# Side-chain substitutions in a minibinder against a MafI family immunity protein

The surface this binder covered on its target, a MafI family immunity protein, was mostly helical and rich in acidic residues. Among the aspartates and glutamates lay a tryptophan and a patch of leucine and valine. The 93-residue minibinder met this surface with its second and third helices.

Target sequence: MITELLEESPLTRGEVIGDVRHLMRVGEEELAFDAMCSWIYEDSHSITSAYYERLVVAAEEMDTPESVQKLVNSSKTDNPAPGR

Starting binder: SRELEREAQEAIEAALAALKEKGVPPNEGLAQFVARLIKRLYELLKLNKEVSAELAGGAGENRAELEETLEKVTALIEIIIRHLRFLAEKILQ

In silico complex, binder last:
């Protein structure tokens, strides 16, 4: 689940993407998720409402709802996700 | 281990100094992210010391597991140090 969220994320920094993958590989999924969400916020990326909702589900499963709280405004731009 | 602790302390100080220099409020998202990284870094440094002490004390049947844990914890510490340095540079720009 987090691997798919990372692959679809707006992150652009290769070293951040690599660090998140490394954290997932060593079983630090909560920290990986927090880092991913924090860098989406820090680099002011926009995300779709659908992607944000997937982040919320992941945060609930890991019992870390605070990780996504700061991203609520990142999803308000009404940018439609590309259709499938 | 002692080198890793010194690198960690230097990265912590650089990030905190950057926040102070730019006047970033402690309740802003950037300062909160730095605080979470520092908290996790101290937790991992403590774990690094505890695992190292168990290995020095002989470890018994758990030696291989403790060595694997030590490698993972060391890698995590290095990742967090890199992130703190990254944030310090971003803040100062």
């Amino acid at each position: 689940m987090i691997t798919e969220l990372l692959e679809e994320s707006p992150l652009t920094r290769g070293e951040v993407i690599g660090d998140v993958r490394h954290l997932m590989r060593v079983g630090e999924e909560e920290l990986a998720f927090d880092a991913m969400c924090s860098w989406i916020y820090e680099d002011s990326h926009s995300i779709t409402s659908a992607y944000y909702e997937r982040l919320v589900v992941a945060a609930e499963e890991m019992d870390t709802p605070e990780s996504v709280q700061k991203l609520v405004n990142s999803s308000k731009t009404d940018n439609p996700a590309p259709g499938r | 281990s002692r080198e890793l602790e010194r690198e960690a302390q230097e990265a912590i100080e650089a990030a905190l100094a950057a926040l102070k220099e730019k006047g970033v409020p402690p309740n802003e998202g950037l300062a909160q992210f730095v605080a979470r990284l520092i908290k996790r870094l101290y937790e991992l440094l403590k774990l690094n010391k505890e695992v190292s002490a168990e290995l020095a004390g002989g470890a018994g049947e758990n030696r291989a597991e403790l060595e694997e844990t030590l490698e993972k914890v060391t890698a995590l510490i290095e990742i967090i140090i890199r992130h703190l340095r990254f944030l310090a540079e971003k803040i100062l720009q």

Every structure and outcome here was computed, with no affinity measurement behind it. Each candidate was built from the running best, initially the starting binder, and compared with it. All substitutions were in the binder.

## R36→K

On helix 2, R36 formed a salt bridge with target D34 and a hydrogen bond to target S38, close to the target's like-charged K70. With lysine there, the candidate ranked about the same and was not kept. K36 lost the hydrogen bond but paired with target D34 and E66, suggesting that either positive side chain suited this acidic spot.

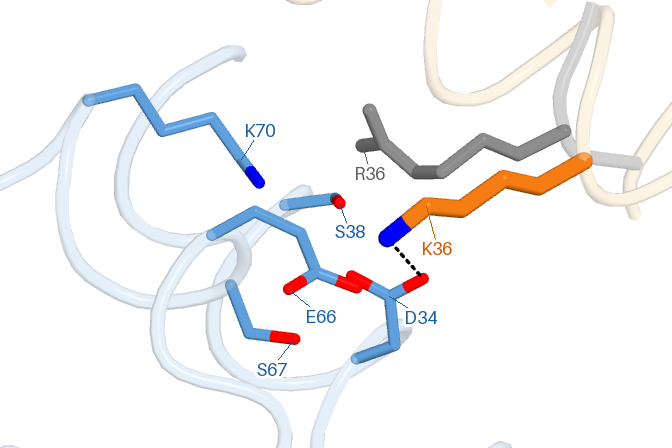
R36→K, with the old side chain in gray, the new one in orange, and target D34, S38, E66, S67 and K70 in blue. Only one of the repeated predictions is pictured each time, with dashes for its possible hydrogen bonds; some don't hold up in repeat predictions, and the text doesn't count them.

## R40→H

One turn along, R40 paired with target E28 and rested against target L31. Histidine left predicted binding essentially unchanged, so arginine stayed. H40 kept only the L31 contact, which implied that the salt bridge contributed little.

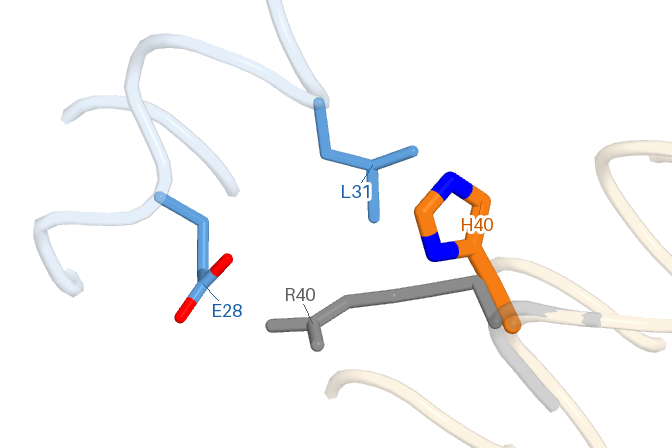
R40→H beside target E28 and L31.

## I79→Q and R82→D

On helix 3, I79 lay against target D19, H22 and L23, while R82 formed a salt bridge with the same D19. Together, glutamine and aspartate were predicted to impair binding. No reliable bound arrangement emerged. Lost hydrophobic packing and repulsion from D19 were both plausible causes.

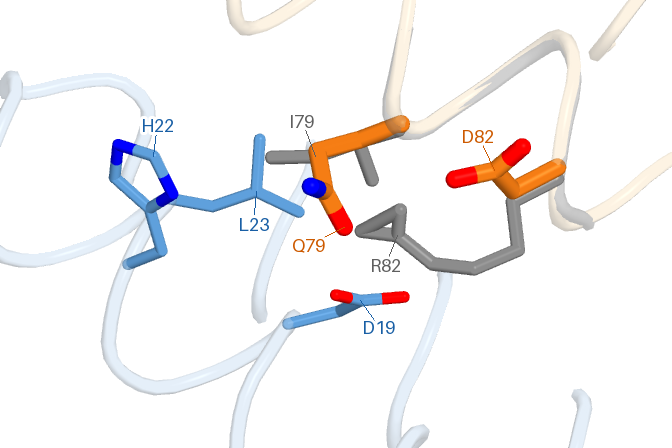
I79→Q and R82→D laid onto the earlier design's pose, with target D19, H22 and L23.

## F86→T

Threonine replaced F86, a helix 3 residue touching target E15 and W39. The predicted effect was neutral, and the running best stood. T86 still reached W39, so an aromatic ring appeared unnecessary here.

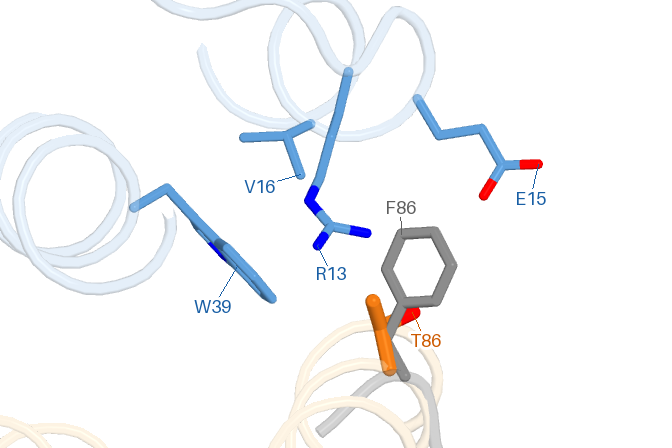
F86→T with target R13, E15, V16 and W39.

## F33→T, R36→N and F86→W

F33 on helix 2 packed against target S38 and W39, R36 engaged target D34 and S38, and F86 touched target E15 and W39. The triple substitution ranked worse, and the binder could not be placed with confidence. Losing both a ring and a salt bridge from helix 2 may have been responsible, although the bulkier tryptophan could also have contributed.

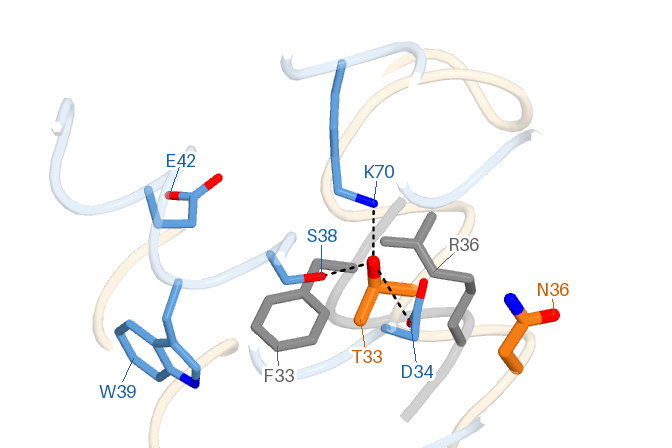
F33→T and R36→N with target D34, S38, W39, E42 and K70.

## L76→D

L76 on helix 3 sat against target L23, V26 and E28. Aspartate in its place was expected to reduce affinity. There was no dependable model of the complex, but a negative charge was probably a poor match for two hydrophobic side chains and a glutamate.

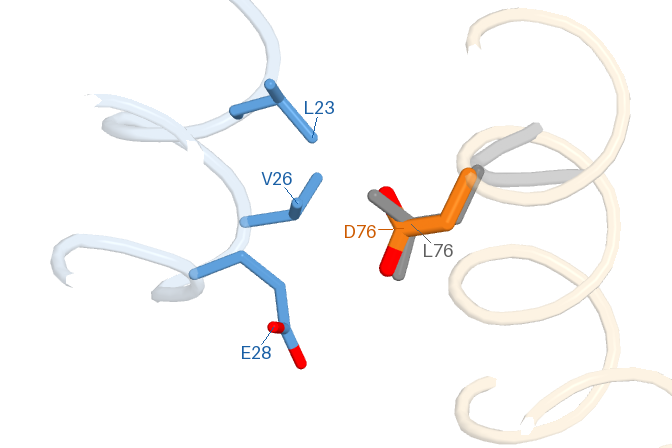
L76→D laid onto the earlier design's pose, with target L23, V26 and E28.

## L30→A

Near the start of helix 2, L30 leaned on target E42 and hydrogen-bonded to it through the backbone. With alanine, the predicted effect was large and positive, and this candidate became the running best.

A30 kept the backbone bond while shedding the packing contact. Nearby, binder E28 gained a hydrogen bond to target Y41, though it also approached the like-charged E42. Farther away, binder F86 reached target V16, while binder R40 and L76 lost some packing. Leucine may have crowded the target's glutamate, with the small, helix-friendly alanine allowing a better fit.

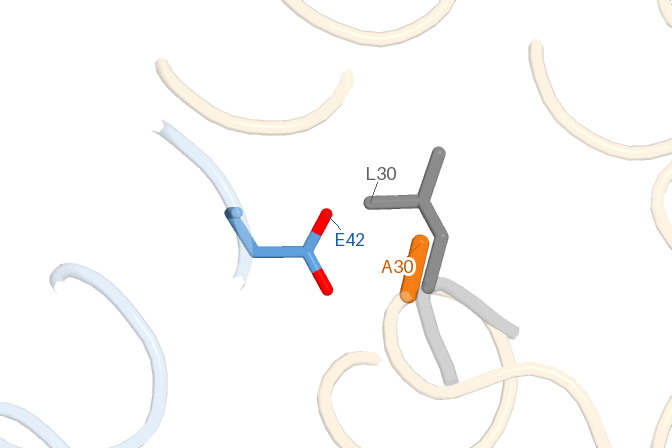
L30→A beside target E42.

## A15→V, E21→A and Q32→E

A15 and E21 on helix 1 and Q32 on helix 2 had no consistent contact with the target. Changing all three made little difference to the ranking, and none was carried forward. E32 only grazed target K70 and the other two still made no steady contact, which probably explained the indifference.

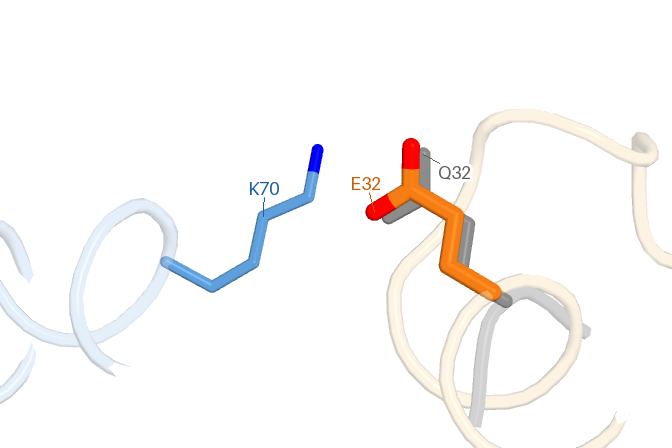
Q32→E near target K70.

## R40→T

In the running best, R40 retained just its salt bridge to target E28. Threonine was expected to leave affinity about where it was, and was not adopted. T40 merely brushed target L31, again suggesting that the bridge was dispensable.

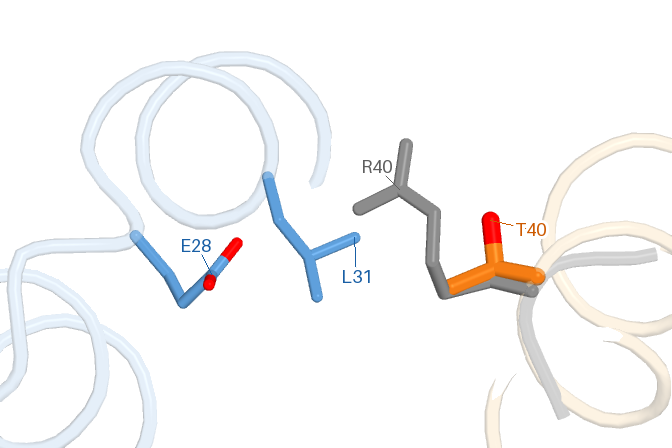
R40→T with target E28 and L31.

## L37→E

L37 on helix 2 made only a glancing contact with target L31. The glutamate candidate ranked far worse and yielded no trustworthy complex. So slight a contact did not explain the size of the loss. Perhaps the charge was partly buried, or the leucine had supported the binder's own fold.

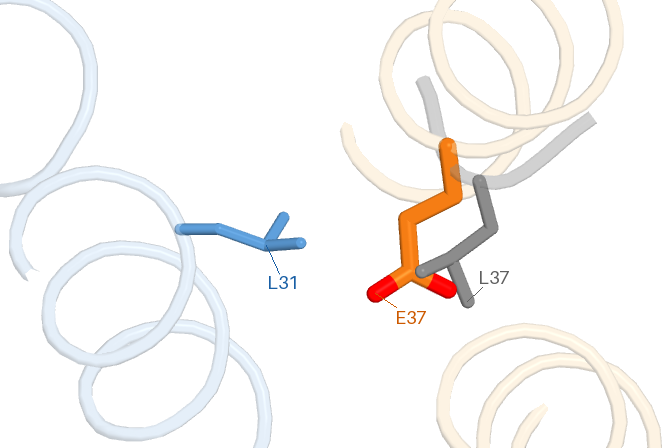
L37→E near target L31.

## A75→L and H83→R

On helix 3, A75 skimmed target H22, while H83 packed against target V16 and D19 and hydrogen-bonded to D19 and W39. Leucine and arginine together were predicted to impair binding severely, leaving the binder's placement uncertain. Although arginine could in principle pair with D19, it probably could not reproduce the compact ring's two hydrogen bonds. The leucine's share was not isolated.

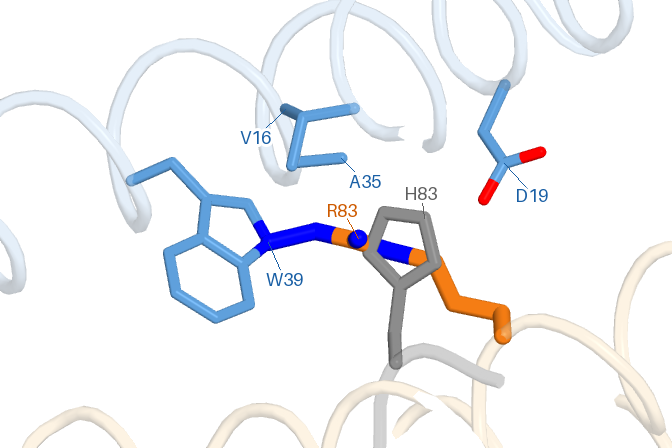
H83→R with target V16, D19, A35 and W39.

## R36→N, A75→Y and F86→H

Before these substitutions, R36 bonded to target D34 and S38, A75 scarcely reached target H22, and F86 covered target E15, V16 and W39. Their combined predicted effect was negative.

Y75 and H86 made new hydrogen bonds to target H22 and E15, respectively, but N36 hardly reached D34, and binder I79 lost contact with H22. The new bonds may not have repaid the missing salt bridge at position 36, though asparagine was never tested alone.

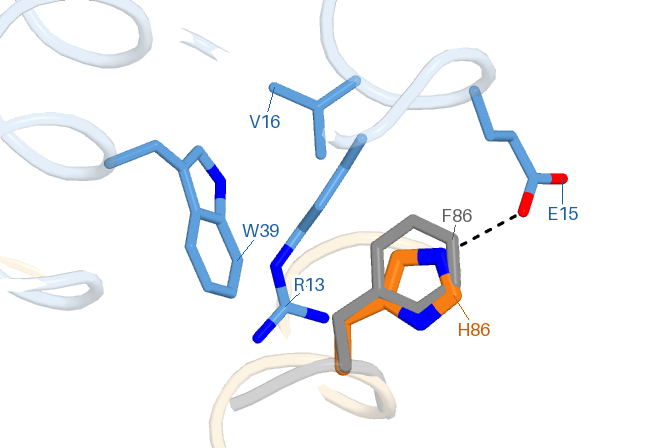
F86→H with target R13, E15, V16 and W39.

## E28→F and F86→Y

The binder's own E28, in a loop, hydrogen-bonded to target Y41 near target E42, and F86 touched target E15, V16 and W39. This pair of substitutions was expected to reduce affinity. F28 made only faint contact with Y41, Y86 lost V16, and binder R36 lost its bond to target S38. These losses may have outweighed any relief of charge repulsion.

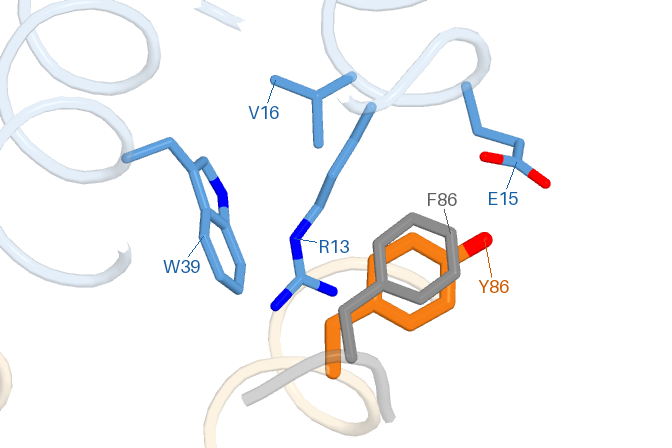
F86→Y with target R13, E15, V16 and W39.

## L76→Y

Tyrosine replaced L76, which by now rested only on target E28. The candidate ranked far worse. Y76 reached target L23 and V26 as well as E28, so its own contacts did not explain the result. Binder L87, farther along the helix, lost target E42, hinting that the large ring had shifted how the helix sat.

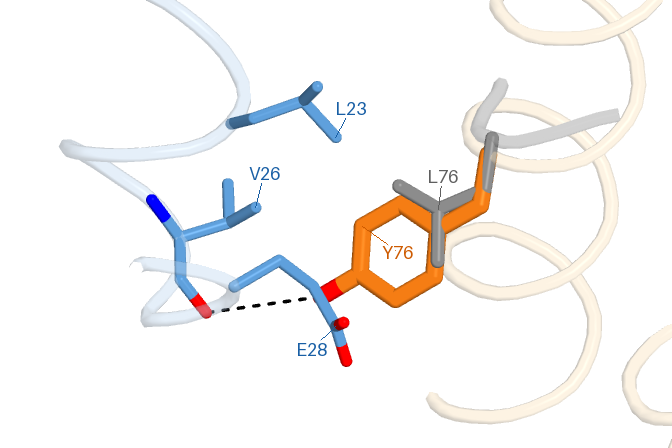
L76→Y with target L23, V26 and E28.

## I79→R and H83→Y

I79 packed against target D19, H22 and L23, and one turn away H83 linked target D19 and W39 through hydrogen bonds. The predicted effect of arginine and tyrosine was strongly negative, with no convincing bound structure. The middle of the interface probably had little room for larger side chains, though either substitution could have dominated.

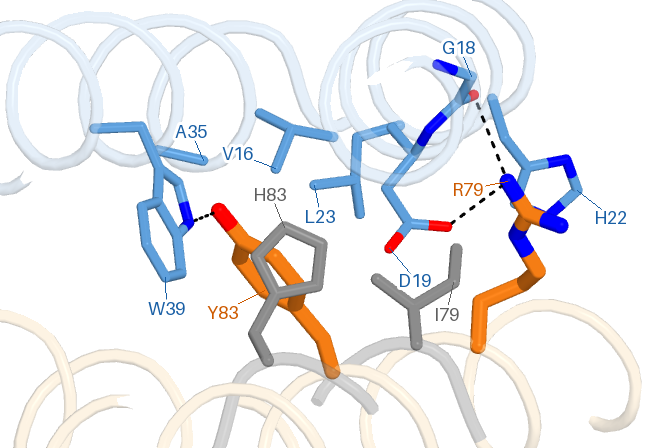
H83→Y and I79→R with target V16, G18, D19, H22, L23, A35 and W39.

## G29→P and L87→M

G29, at the start of helix 2, lightly touched target Y41, E42 and K70, while L87 on helix 3 lay against target W39 and E42. Proline and methionine were predicted to improve binding, and both joined A30 in the running best.

P29 packed against Y41 and K70, and M87 kept the leucine's partners. Binder K90 gained a hydrogen bond to the backbone of target E42, while binder E28 and R36 lost theirs to target Y41 and S38. Proline often suits the first turn of a helix and may have added rigidity as well as contact, but the credit belonged to the pair.

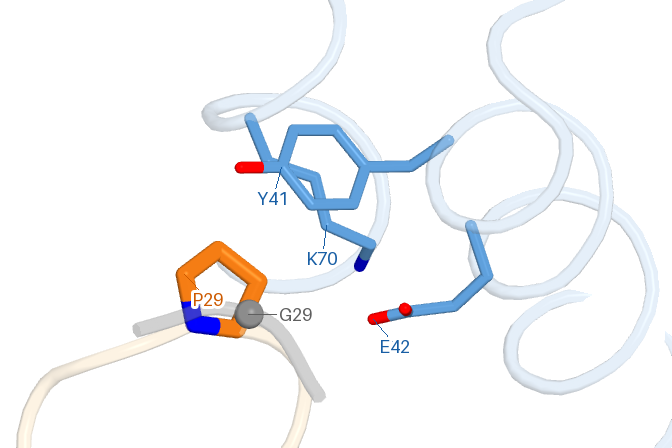
G29→P with target Y41, E42 and K70.

## R40→E, L76→A and F86→L

R40 and L76 both met target E28, through a salt bridge and packing respectively, and F86 lay across target E15, V16 and W39. The three substitutions were expected to enhance affinity, and all were carried forward.

The contacts offered no clear reason. E40 touched target L31 but sat near the like-charged E28, A76 hardly met the target, and L86 kept only W39. Smaller side chains may have let helix 3 settle more comfortably.

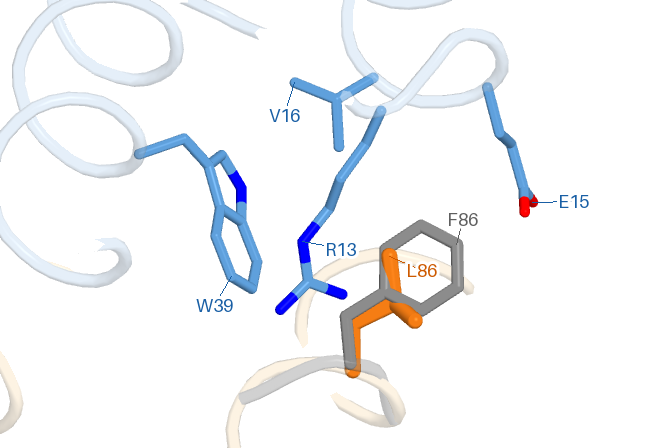
F86→L with target R13, E15, V16 and W39.

## E40→R, A75→V and R82→A

E40 lay against target L31 near target E28, A75 now packed against target H22, and R82 formed salt bridges with target E15 and D19. With all three replaced, the candidate ranked about level with the running best, which was retained. R40 restored the bridge to E28, V75 added target V26, and A82 lost steady contact. Gains and losses may have cancelled, or each may have mattered little.

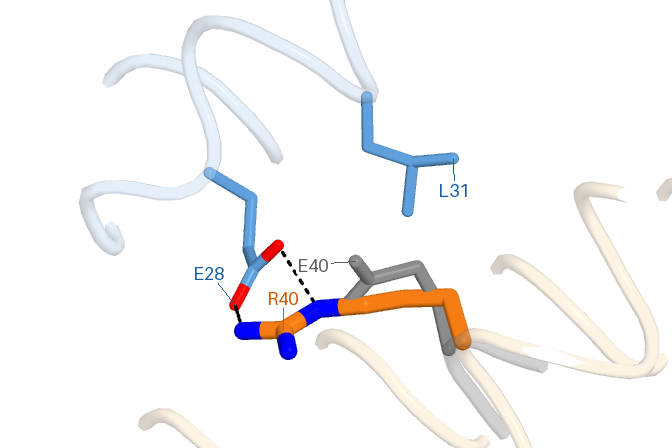
E40→R with target E28 and L31.

## The design with G29→P, L30→A, R40→E, L76→A, F86→L and L87→M

The overall best carried these six substitutions. It ranked far better than the start, and its interface was predicted with confidence.

Final binder: SRELEREAQEAIEAALAALKEKGVPPNEPAAQFVARLIKELYELLKLNKEVSAELAGGAGENRAELEETLEKVTAAIEIIIRHLRLMAEKILQ

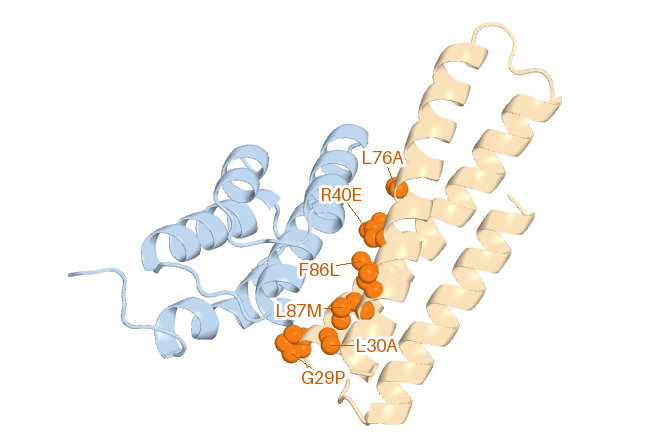
The whole final complex, with the target in pale blue, the binder in pale orange, and side chains that differ from the start as orange spheres.

## What the predictions favored

The predictions favored a binder that surrounded target W39 with hydrophobic side chains at positions 33, 86 and 87, and used histidine at 83 to hydrogen-bond to target D19 and W39. Alongside, binder I79 covered target D19, H22 and L23, and binder I80 met target L31. Every candidate that replaced F33, I79 or H83 ranked lower, although each carried other substitutions too.

Positive side chains at binder positions 36, 82 and 90 faced the target's acids. Lysine served about as well as arginine at 36, whereas R82 was removed in one combination without a net predicted cost. Position 40 tolerated varied chemistry.

The clearest single predicted gain came from a small side chain at binder position 30 that preserved the backbone bond to target E42. Proline at 29 was favored together with methionine at 87, and the best design had alanine at 76 and no ring at 86. The predictions argued against acids at 37 or 76, a bulky aromatic at 76, and assuming that more contacts meant a better fit.